# Designing a minibinder against an archaeal riboflavin kinase

An exposed beta strand poses two chemical problems for a binder. Its backbone needs hydrogen-bond partners, and the side chains around it mix greasy surfaces with charged groups. The target here, riboflavin kinase from Candidatus Altarchaeales, presents such a site to a 75-residue minibinder.

Target sequence: MKIFTMKFKGTVASGLKEGAYYVEIYKEKIKNILGIVPFPGTLNLKCDKDVCAEIFDGLKNLKFKEIDGFDGLKGVRFIKCVIKKEKRTDAWIVIPEIRKHNFVEIISDVCLRKELKLKDRDEVSIFFVLNGNLLMFKSHYFQNEILKIS

Starting binder: MKKNKLEFIYFFEDPEGGLGFANLFPDDPEEVEIVIDLIESLREEFKELGREKEFEKLIKALEEYLERLKEEEEE

Co-folded model of the target and the binder:
Amino acid sequence: MKIFTMKFKGTVASGLKEGAYYVEIYKEKIKNILGIVPFPGTLNLKCDKDVCAEIFDGLKNLKFKEIDGFDGLKGVRFIKCVIKKEKRTDAWIVIPEIRKHNFVEIISDVCLRKELKLKDRDEVSIFFVLNGNLLMFKSHYFQNEILKIS
Amino acid sequence: MKKNKLEFIYFFEDPEGGLGFANLFPDDPEEVEIVIDLIESLREEFKELGREKEFEKLIKALEEYLERLKEEEEE
């Protein structure tokens, strides 16, 4: 049995109004798949470009909760996560079928800026887990050393 | 050497039933609590796979590790 727990850091970026628009378009499908009523907006994080690449490209063959493309709209996948500054809360990483930006989008059922009292340029930590269907990654960011716990 | 910015923590079960962790496993009790909560969200998936006993061993080992970390902080 293999479970990968991953952590990365991101810096809060100015919001793009397009996030709220797309969340509203997908709202009912998000409710059905994630079991939440999404807050109409995304929290946008600037991350290291190598972190962004691993999230969007390195994990593409893994099974996620997803919305298939419909009515000319592209598909989107979601990874459950915990976002933390001083406090923490549950959220979802949004992985669009076609990446248009070099930032990571996060959604939740609450306004994350208000819930975590976030301002632009604040640093946050993101934690997520992957099930044991994960293939061995060849990226230098996926290094393995063994520590046994008795 | 370049510092890794996407930290990896993974677990595996060795053939003798021990539990293995990656070198980057957190040593902060709050972060271990987060990991346990995230892993707990996988419970139903492992139950459906018939691997509930293995899952319970993992959770127990993580909770024991968390307890040891909390005792170390009190020193």
């Amino acid at each position: 049995m293999k479970i990968f727990t991953m952590k990365f850091k991101g810096t809060v970026a100015s919001g793009l109004k397009e996030g709220a628009y797309y969340v509203e378009i997908y709202k009912e499908k998000i409710k059905n798949i994630l079991g939440i009523v999404p807050f109409p907006g995304t929290l946008n994080l600037k991350c290291d470009k190598d972190v962004c690449a691993e999230i969007f490209d390195g994990l593409k063959n893994l099974k996620f909760k997803e919305i298939d493309g419909f009515d000319g709209l592209k598909g989107v996948r979601f990874i459950k996560c915990v976002i933390k500054k001083e406090k923490r809360t549950d959220a979802w990483i949004v992985i669009p079928e076609i990446r248009k930006h070099n930032f990571v989008e996060i959604i939740s059922d609450v306004c994350l800026r208000k819930e975590l009292k976030l301002k632009d340029r604040d640093e946050v930590s993101i934690f997520f887990v992957l099930n044991g269907n994960l293939l061995m990654f060849k990226s230098h960011y996926f290094q393995n050393e063994i520590l046994k716990i008795s | 050497m370049k510092k890794n910015k996407l930290e990896f923590i993974y677990f595996f079960e060795d053939p003798e039933g021990g539990l293995g962790f990656a070198n980057l496993f957190p040593d902060d009790p709050e972060e271990v609590e987060i990991v346990i909560d995230l892993i707990e969200s996988l419970r139903e998936e492992f139950k459906e796979l018939g691997r509930e006993k293995e899952f319970e061993k993992l959770i127990k080992a993580l909770e024991e590790y968390l307890e040891r970390l909390k005792e170390e902080e009190e020193e």

Every structure and outcome here is computed, and none comes from a binding experiment.

Initially, the binder's first strand pairs with target Ile3, Thr5 and Lys7, while its second follows the target's C-terminal tail. Its first helix covers target Val82, Phe127 and Val129, with glutamates meeting the neighboring positive charges.

All mutations are in the binder. Each variant is compared with the reference, the best design up to that point, beginning with the starting binder.

## Ile9 to Leu, Ile34 to Leu, Leu38 to Phe, Glu45 to Thr

This variant is predicted to bind far worse, and no reliable complex emerges. In the reference, binder Ile34 and Leu38 share a hydrophobic patch around target Val82 and Phe127. Reshaping both may spoil the fit, although the other mutations could contribute.

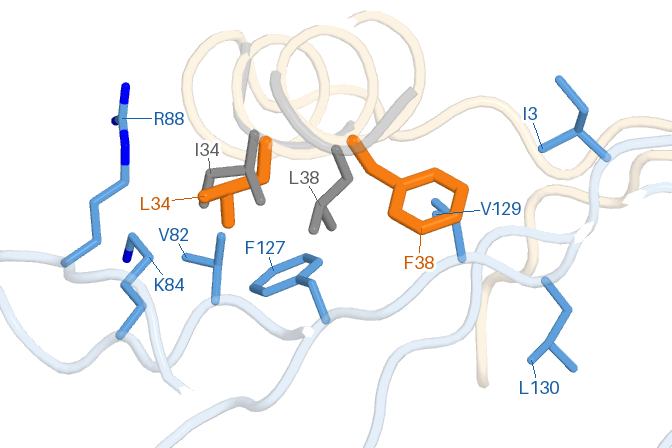
Leu38 to Phe and Ile34 to Leu, overlaid on the earlier pose near target Val82, Phe127 and Val129, with old side chains gray, new ones orange and target residues blue. Dashes in these pictures mark polar contacts in a single prediction; the text goes by what most predictions agree on, which may be fewer bonds.

## Glu31 to Phe, Leu38 to Trp

Predicted affinity is far lower, again without a trustworthy pose. Phenylalanine cannot make binder Glu31's salt bridge to target Lys7, and tryptophan may be too bulky for the leucine's place. Either could be responsible.

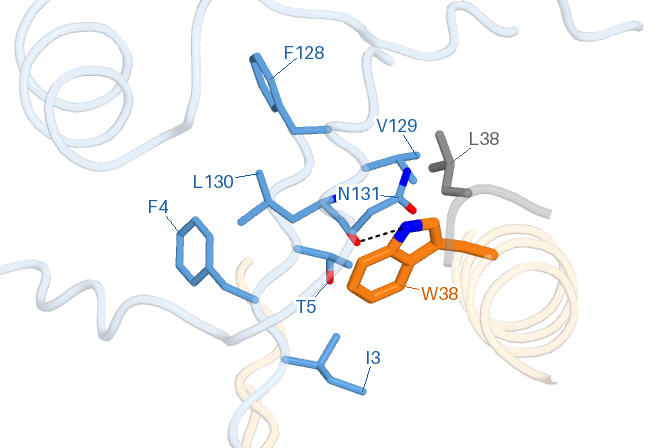
Leu38 to Trp beside target Phe128, Val129 and Leu130.

## Ile9 to Ala, Phe12 to Tyr

The modelled interaction gets stronger, and this variant becomes the reference. Binder Ala9 gives up side-chain packing on target Thr5 but keeps the strand pairing and adds a backbone hydrogen bond to that residue. Binder Tyr12 rests on target Ile146 as phenylalanine did. A small residue may let the strands settle together, though neither mutation is tested alone.

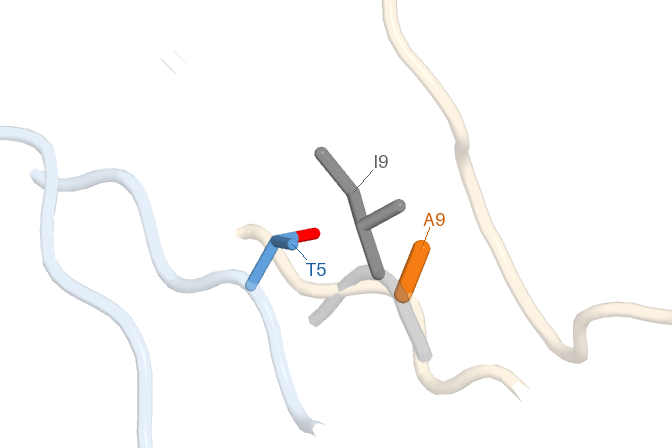
Ile9 to Ala next to target Thr5.

## Glu7 to Gln, Glu33 to Ser, Ile39 to Leu, Leu58 to Lys

Together these are predicted to be damaging. The binder shifts, and its residue 7 pairs with target Ile3 instead of Lys7. Binder Lys58 loses the leucine's packing on target Met1 and Ile3, while Ser33 reduces a salt bridge with target Arg88 to a hydrogen bond. The altered strand pairing and lost hydrophobic cover are plausible causes.

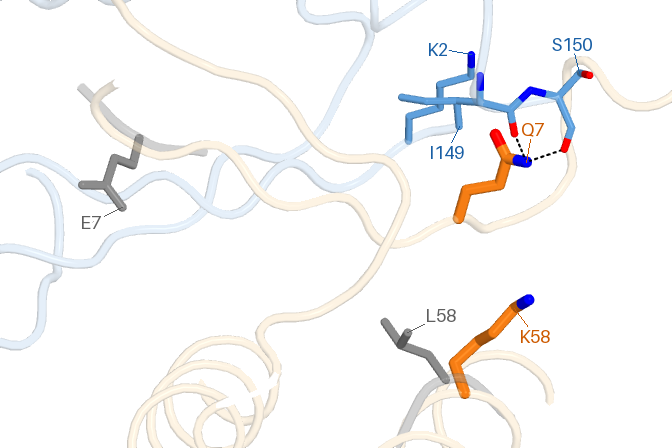
Glu7 to Gln and Leu58 to Lys, with the old binder overlaid on the new pose and target Lys2, Ile149 and Ser150 drawn.

## Ile39 to Ala, Glu45 to Asp, Arg68 to Lys

Predicted affinity is lower. Binder Ala39 no longer reaches target Ile3, and the shorter Asp45 loses its hydrogen bond to target Asn131. Salt bridges appear elsewhere but apparently cannot compensate.

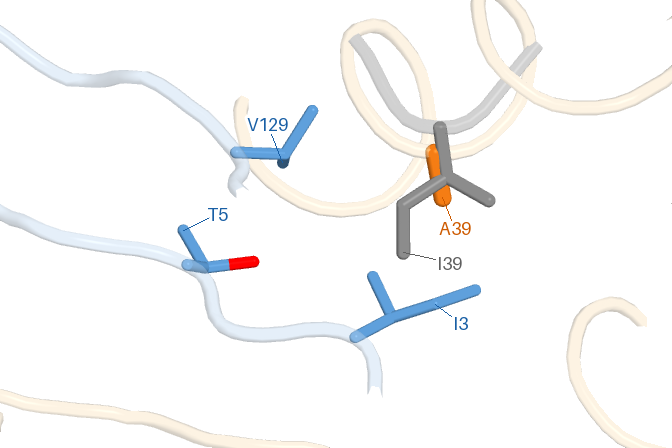
Ile39 to Ala among target Ile3, Thr5 and Val129.

## Phe8 to Val, Gly20 to Gln, Phe21 to Ile

These mutations are predicted to be tolerated, and the reference stays. Binder Val8 keeps target Phe142 but loses Met6 and Tyr141, while binder residues 20 and 21 let go of the target's tail. That such losses cost so little suggests that these contacts are secondary.

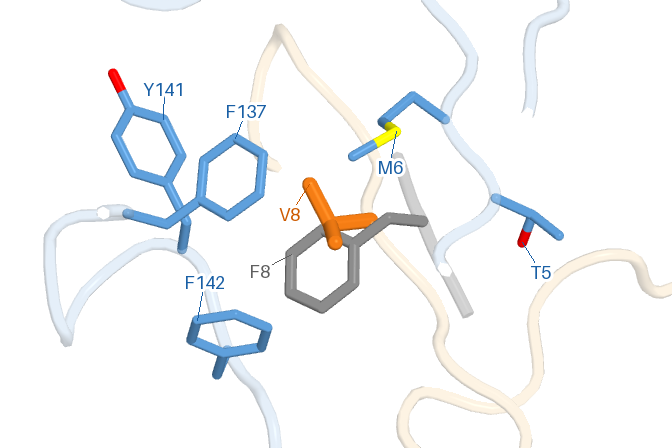
Phe8 to Val near target Met6, Tyr141 and Phe142.

## Lys5 to Val, Glu7 to Asp, Glu45 to Leu

The modelled interaction gets weaker. Binder Val5 trades target Asp48 for Val51, and Asp7 only grazes target Lys7, losing the backbone pairing. Binder Leu45 cannot hydrogen-bond to target Asn131. Aspartate is a poor strand former, which may contribute.

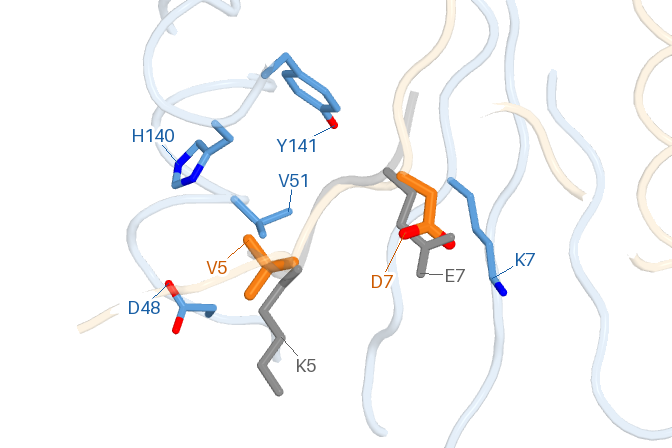
Lys5 to Val and Glu7 to Asp near target Lys7, Asp48 and Val51.

## Lys2 to Gln, Glu54 to Met

Predicted affinity is about the same, so neither mutation is kept. Binder residue 2 has no stable contact in either form. Binder Met54 reaches target Ile3 as well as Met1, but losses elsewhere may offset this.

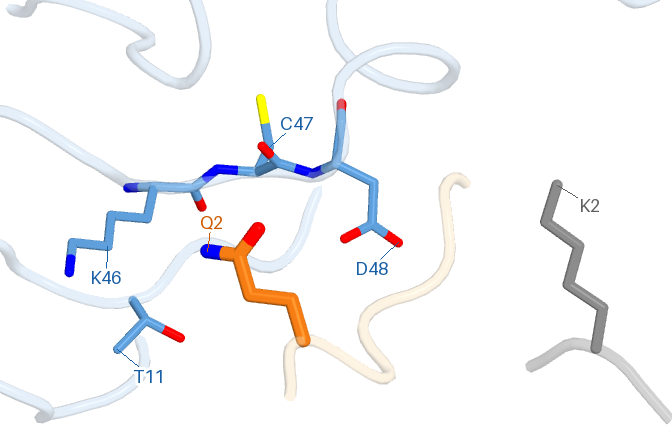
Lys2 to Gln, with the old binder overlaid on the new pose and target Lys46, Cys47 and Asp48 drawn.

## Lys2 to Gln, Ile34 to Val

This pair is predicted to bind far worse. Binder Val34 still touches target Val82, Arg88 and Phe127, but the pose shifts and contacts with target Phe142 and Ile146 disappear. Because Gln2 also occurs in the preceding, neutral variant, suspicion falls on valine, which is smaller than isoleucine and less suited to a helix.

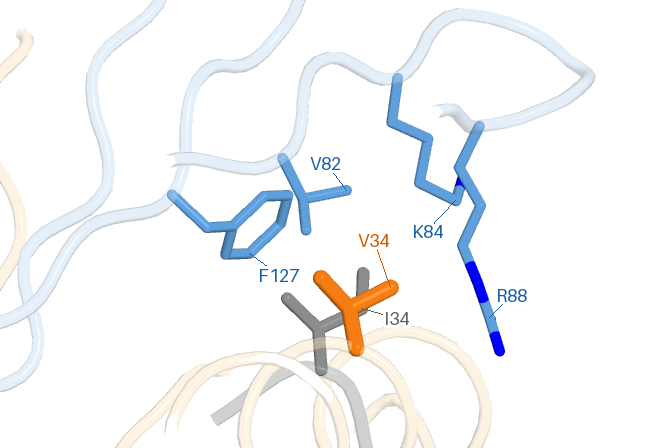
Ile34 to Val facing target Val82, Arg88 and Phe127.

## Glu7 to Gln

On its own, this mutation is predicted to be tolerated, and the reference is unchanged. Binder Gln7 keeps the backbone pairing with target Lys7. The negative charge therefore seems dispensable, and this mutation alone does not explain the earlier shift in pairing.

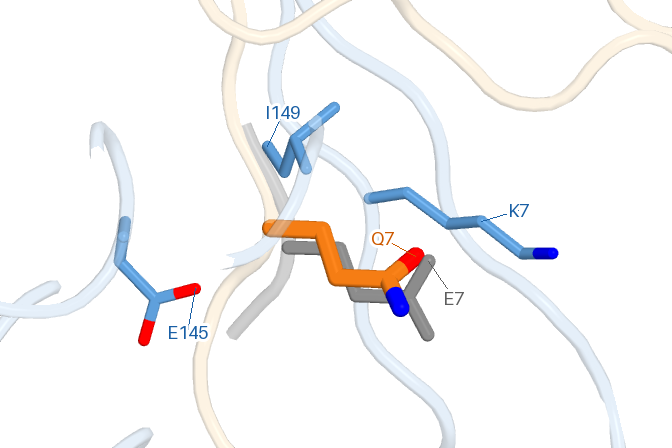
Glu7 to Gln beside target Lys7.

## Leu24 to Asp

Predicted affinity is higher, and the mutation is carried forward. The leucine in this binder loop has no lasting partner, whereas aspartate hydrogen-bonds to target Gln143. The gain probably comes from replacing an idle greasy side chain with a useful polar one.

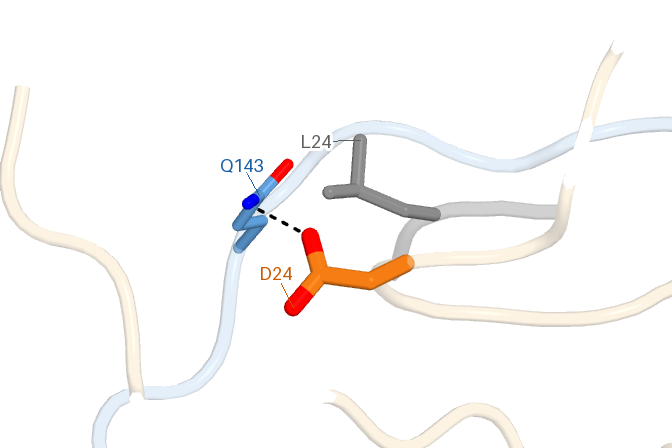
Leu24 to Asp beside target Gln143.

## Lys3 to Leu, Glu7 to Asp, Ala9 to Asn, Arg51 to Thr

The variant is predicted to bind worse. Binder Leu3 finds target Glu54 and Phe142, but the pose moves and binder residues 7, 9 and 11 all lose their backbone pairing. Aspartate and asparagine both tend to disfavor strands, so together they may loosen the shared sheet.

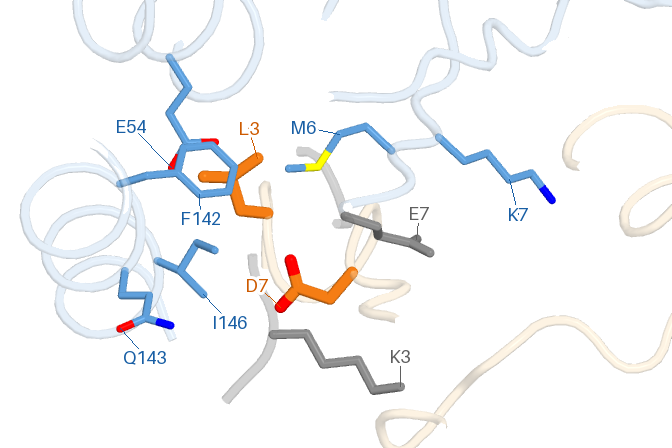
Glu7 to Asp and Lys3 to Leu near target Lys7, Glu54 and Phe142.

## Asn4 to Asp, Tyr10 to Leu, Asp37 to Glu

Here the modelled interaction gets weaker. Binder Asp4 loses the asparagine's contacts with target His140 and Tyr141, and Leu10 keeps target Phe4 but loses Leu134. Binder Glu37 forms a salt bridge with target Arg88 while approaching the like-charged Asp90. The individual effects cannot be separated.

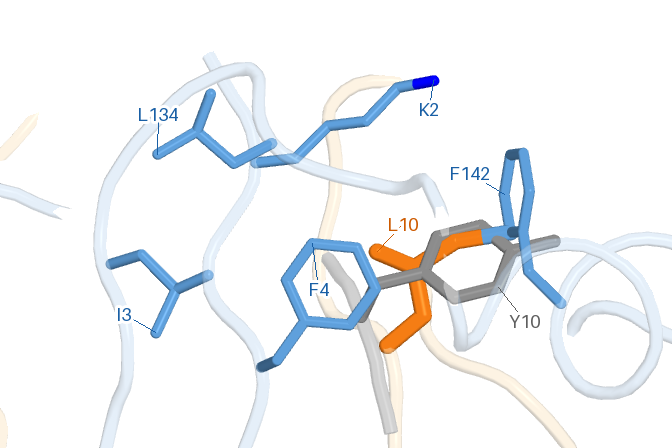
Tyr10 to Leu near target Phe4, Leu134 and Phe142.

## Phe8 to Ile, Asn23 to Gly, Glu45 to Gln

This combination is predicted to be advantageous and becomes the reference. Binder Ile8, a good strand former, keeps most of the phenylalanine's partners, including target Met6 and Phe142. Binder Gly23 pairs its backbone with target Gln143 instead of Glu145, while Gln45 only brushes target Asn131. New packing by binder Leu6 on target Val51 may help, but the contacts single out no cause.

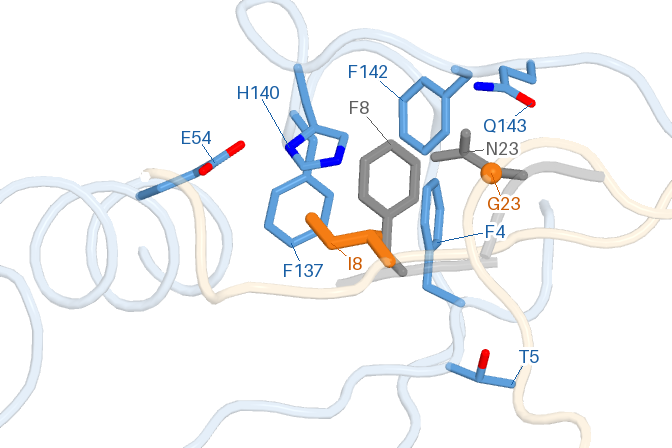
Phe8 to Ile and Asn23 to Gly near target Phe137, Phe142 and Gln143.

## Asp37 to Glu

Predicted affinity is essentially unchanged, and Asp37 stays. The longer glutamate turns a glancing contact with target Arg88 into a salt bridge. Such pairs often gain little, because both charges must give up favorable contacts with water.

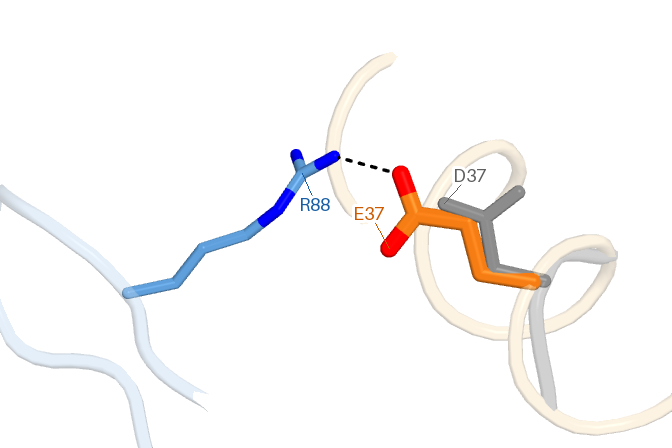
Asp37 to Glu beside target Arg88.

## Gly20 to Asp, Leu38 to Phe, Leu42 to Phe

These mutations are predicted to be severely damaging, leaving no dependable pose. Both binder leucines lie against target Val129 in the reference, where two rings may not fit. Every aromatic tried at position 38 accompanies a large predicted loss, though always alongside other mutations.

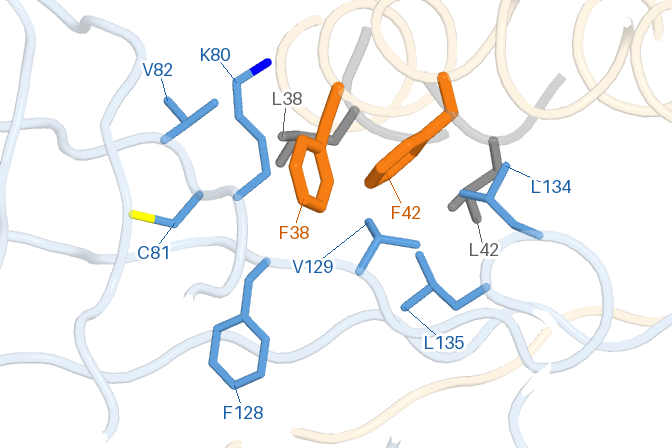
Leu38 to Phe and Leu42 to Phe near target Val82, Phe128 and Val129.

## Asn4 to Asp, Glu7 to Gln, Tyr10 to Leu, Arg51 to Gln

The variant is predicted to bind better and becomes the reference. Binder Gln51 packs on target Met1 and hydrogen-bonds to Asn133, while binder Leu10 retains only target Phe4. The pose shifts and the strand pairing extends at both ends: binder Lys5 pairs with target Lys9, and binder Glu13 with target Met1. Binder Lys5 also gains a salt bridge to target Glu123.

The longer pairing is a plausible explanation. Asp4 and Leu10 appear earlier in a weaker variant, so their effects may depend on context.

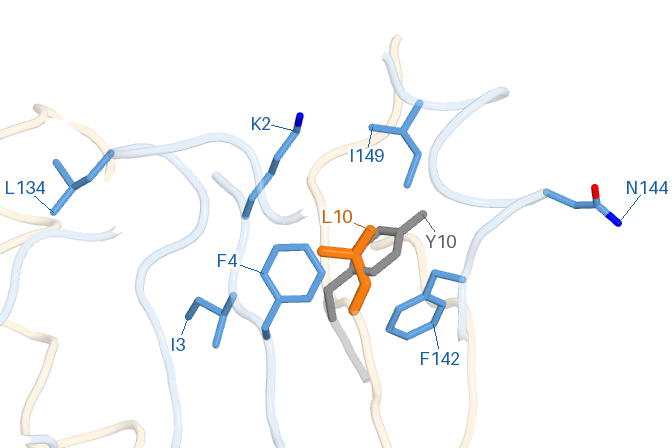
Tyr10 to Leu near target Lys2, Phe4 and Phe142.

## The resulting design

This last variant is the best overall, with a confidently modelled interface and far higher predicted affinity than the starting binder. It carries Asp4, Gln7, Ile8, Ala9, Leu10, Tyr12, Gly23, Asp24, Gln45 and Gln51.

Final binder: MKKDKLQIALFYEDPEGGLGFAGDFPDDPEEVEIVIDLIESLREQFKELGQEKEFEKLIKALEEYLERLKEEEEE

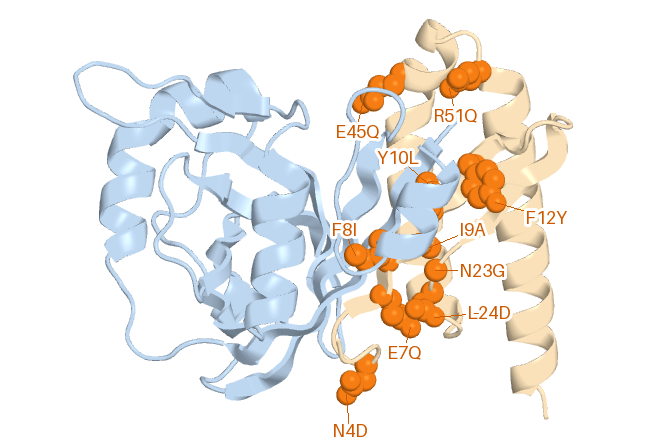
The final complex, with the target pale blue, the binder pale orange and the mutated side chains as orange spheres.

## What this target wants from a binder

The predictions favor continuous backbone pairing between binder residues 5 to 13 and the target's first strand. Glutamate or glutamine suits binder position 7, a hydrophobic residue suits 8, and alanine suits 9. Variants with Asp7 lose pairing and are predicted to bind worse.

They also favor aliphatic side chains on the binder's first helix: Ile34, Leu38, Ile39 and Leu42, covering target Ile3, Val82, Phe127 and Val129. Binder Leu58 adds hydrophobic cover over target Met1 and Ile3. Aromatics at 38 and replacements for Ile34 are best avoided, although that evidence comes from combined mutations.

Around this core, the preferred designs keep binder Glu30 and Glu31 opposite the target's positive charges and offer hydrogen-bonding groups at binder positions 24, 45 and 51. Asp24 is the only mutation with a predicted benefit in isolation, while an extra salt bridge from binder position 37 brings no predicted gain.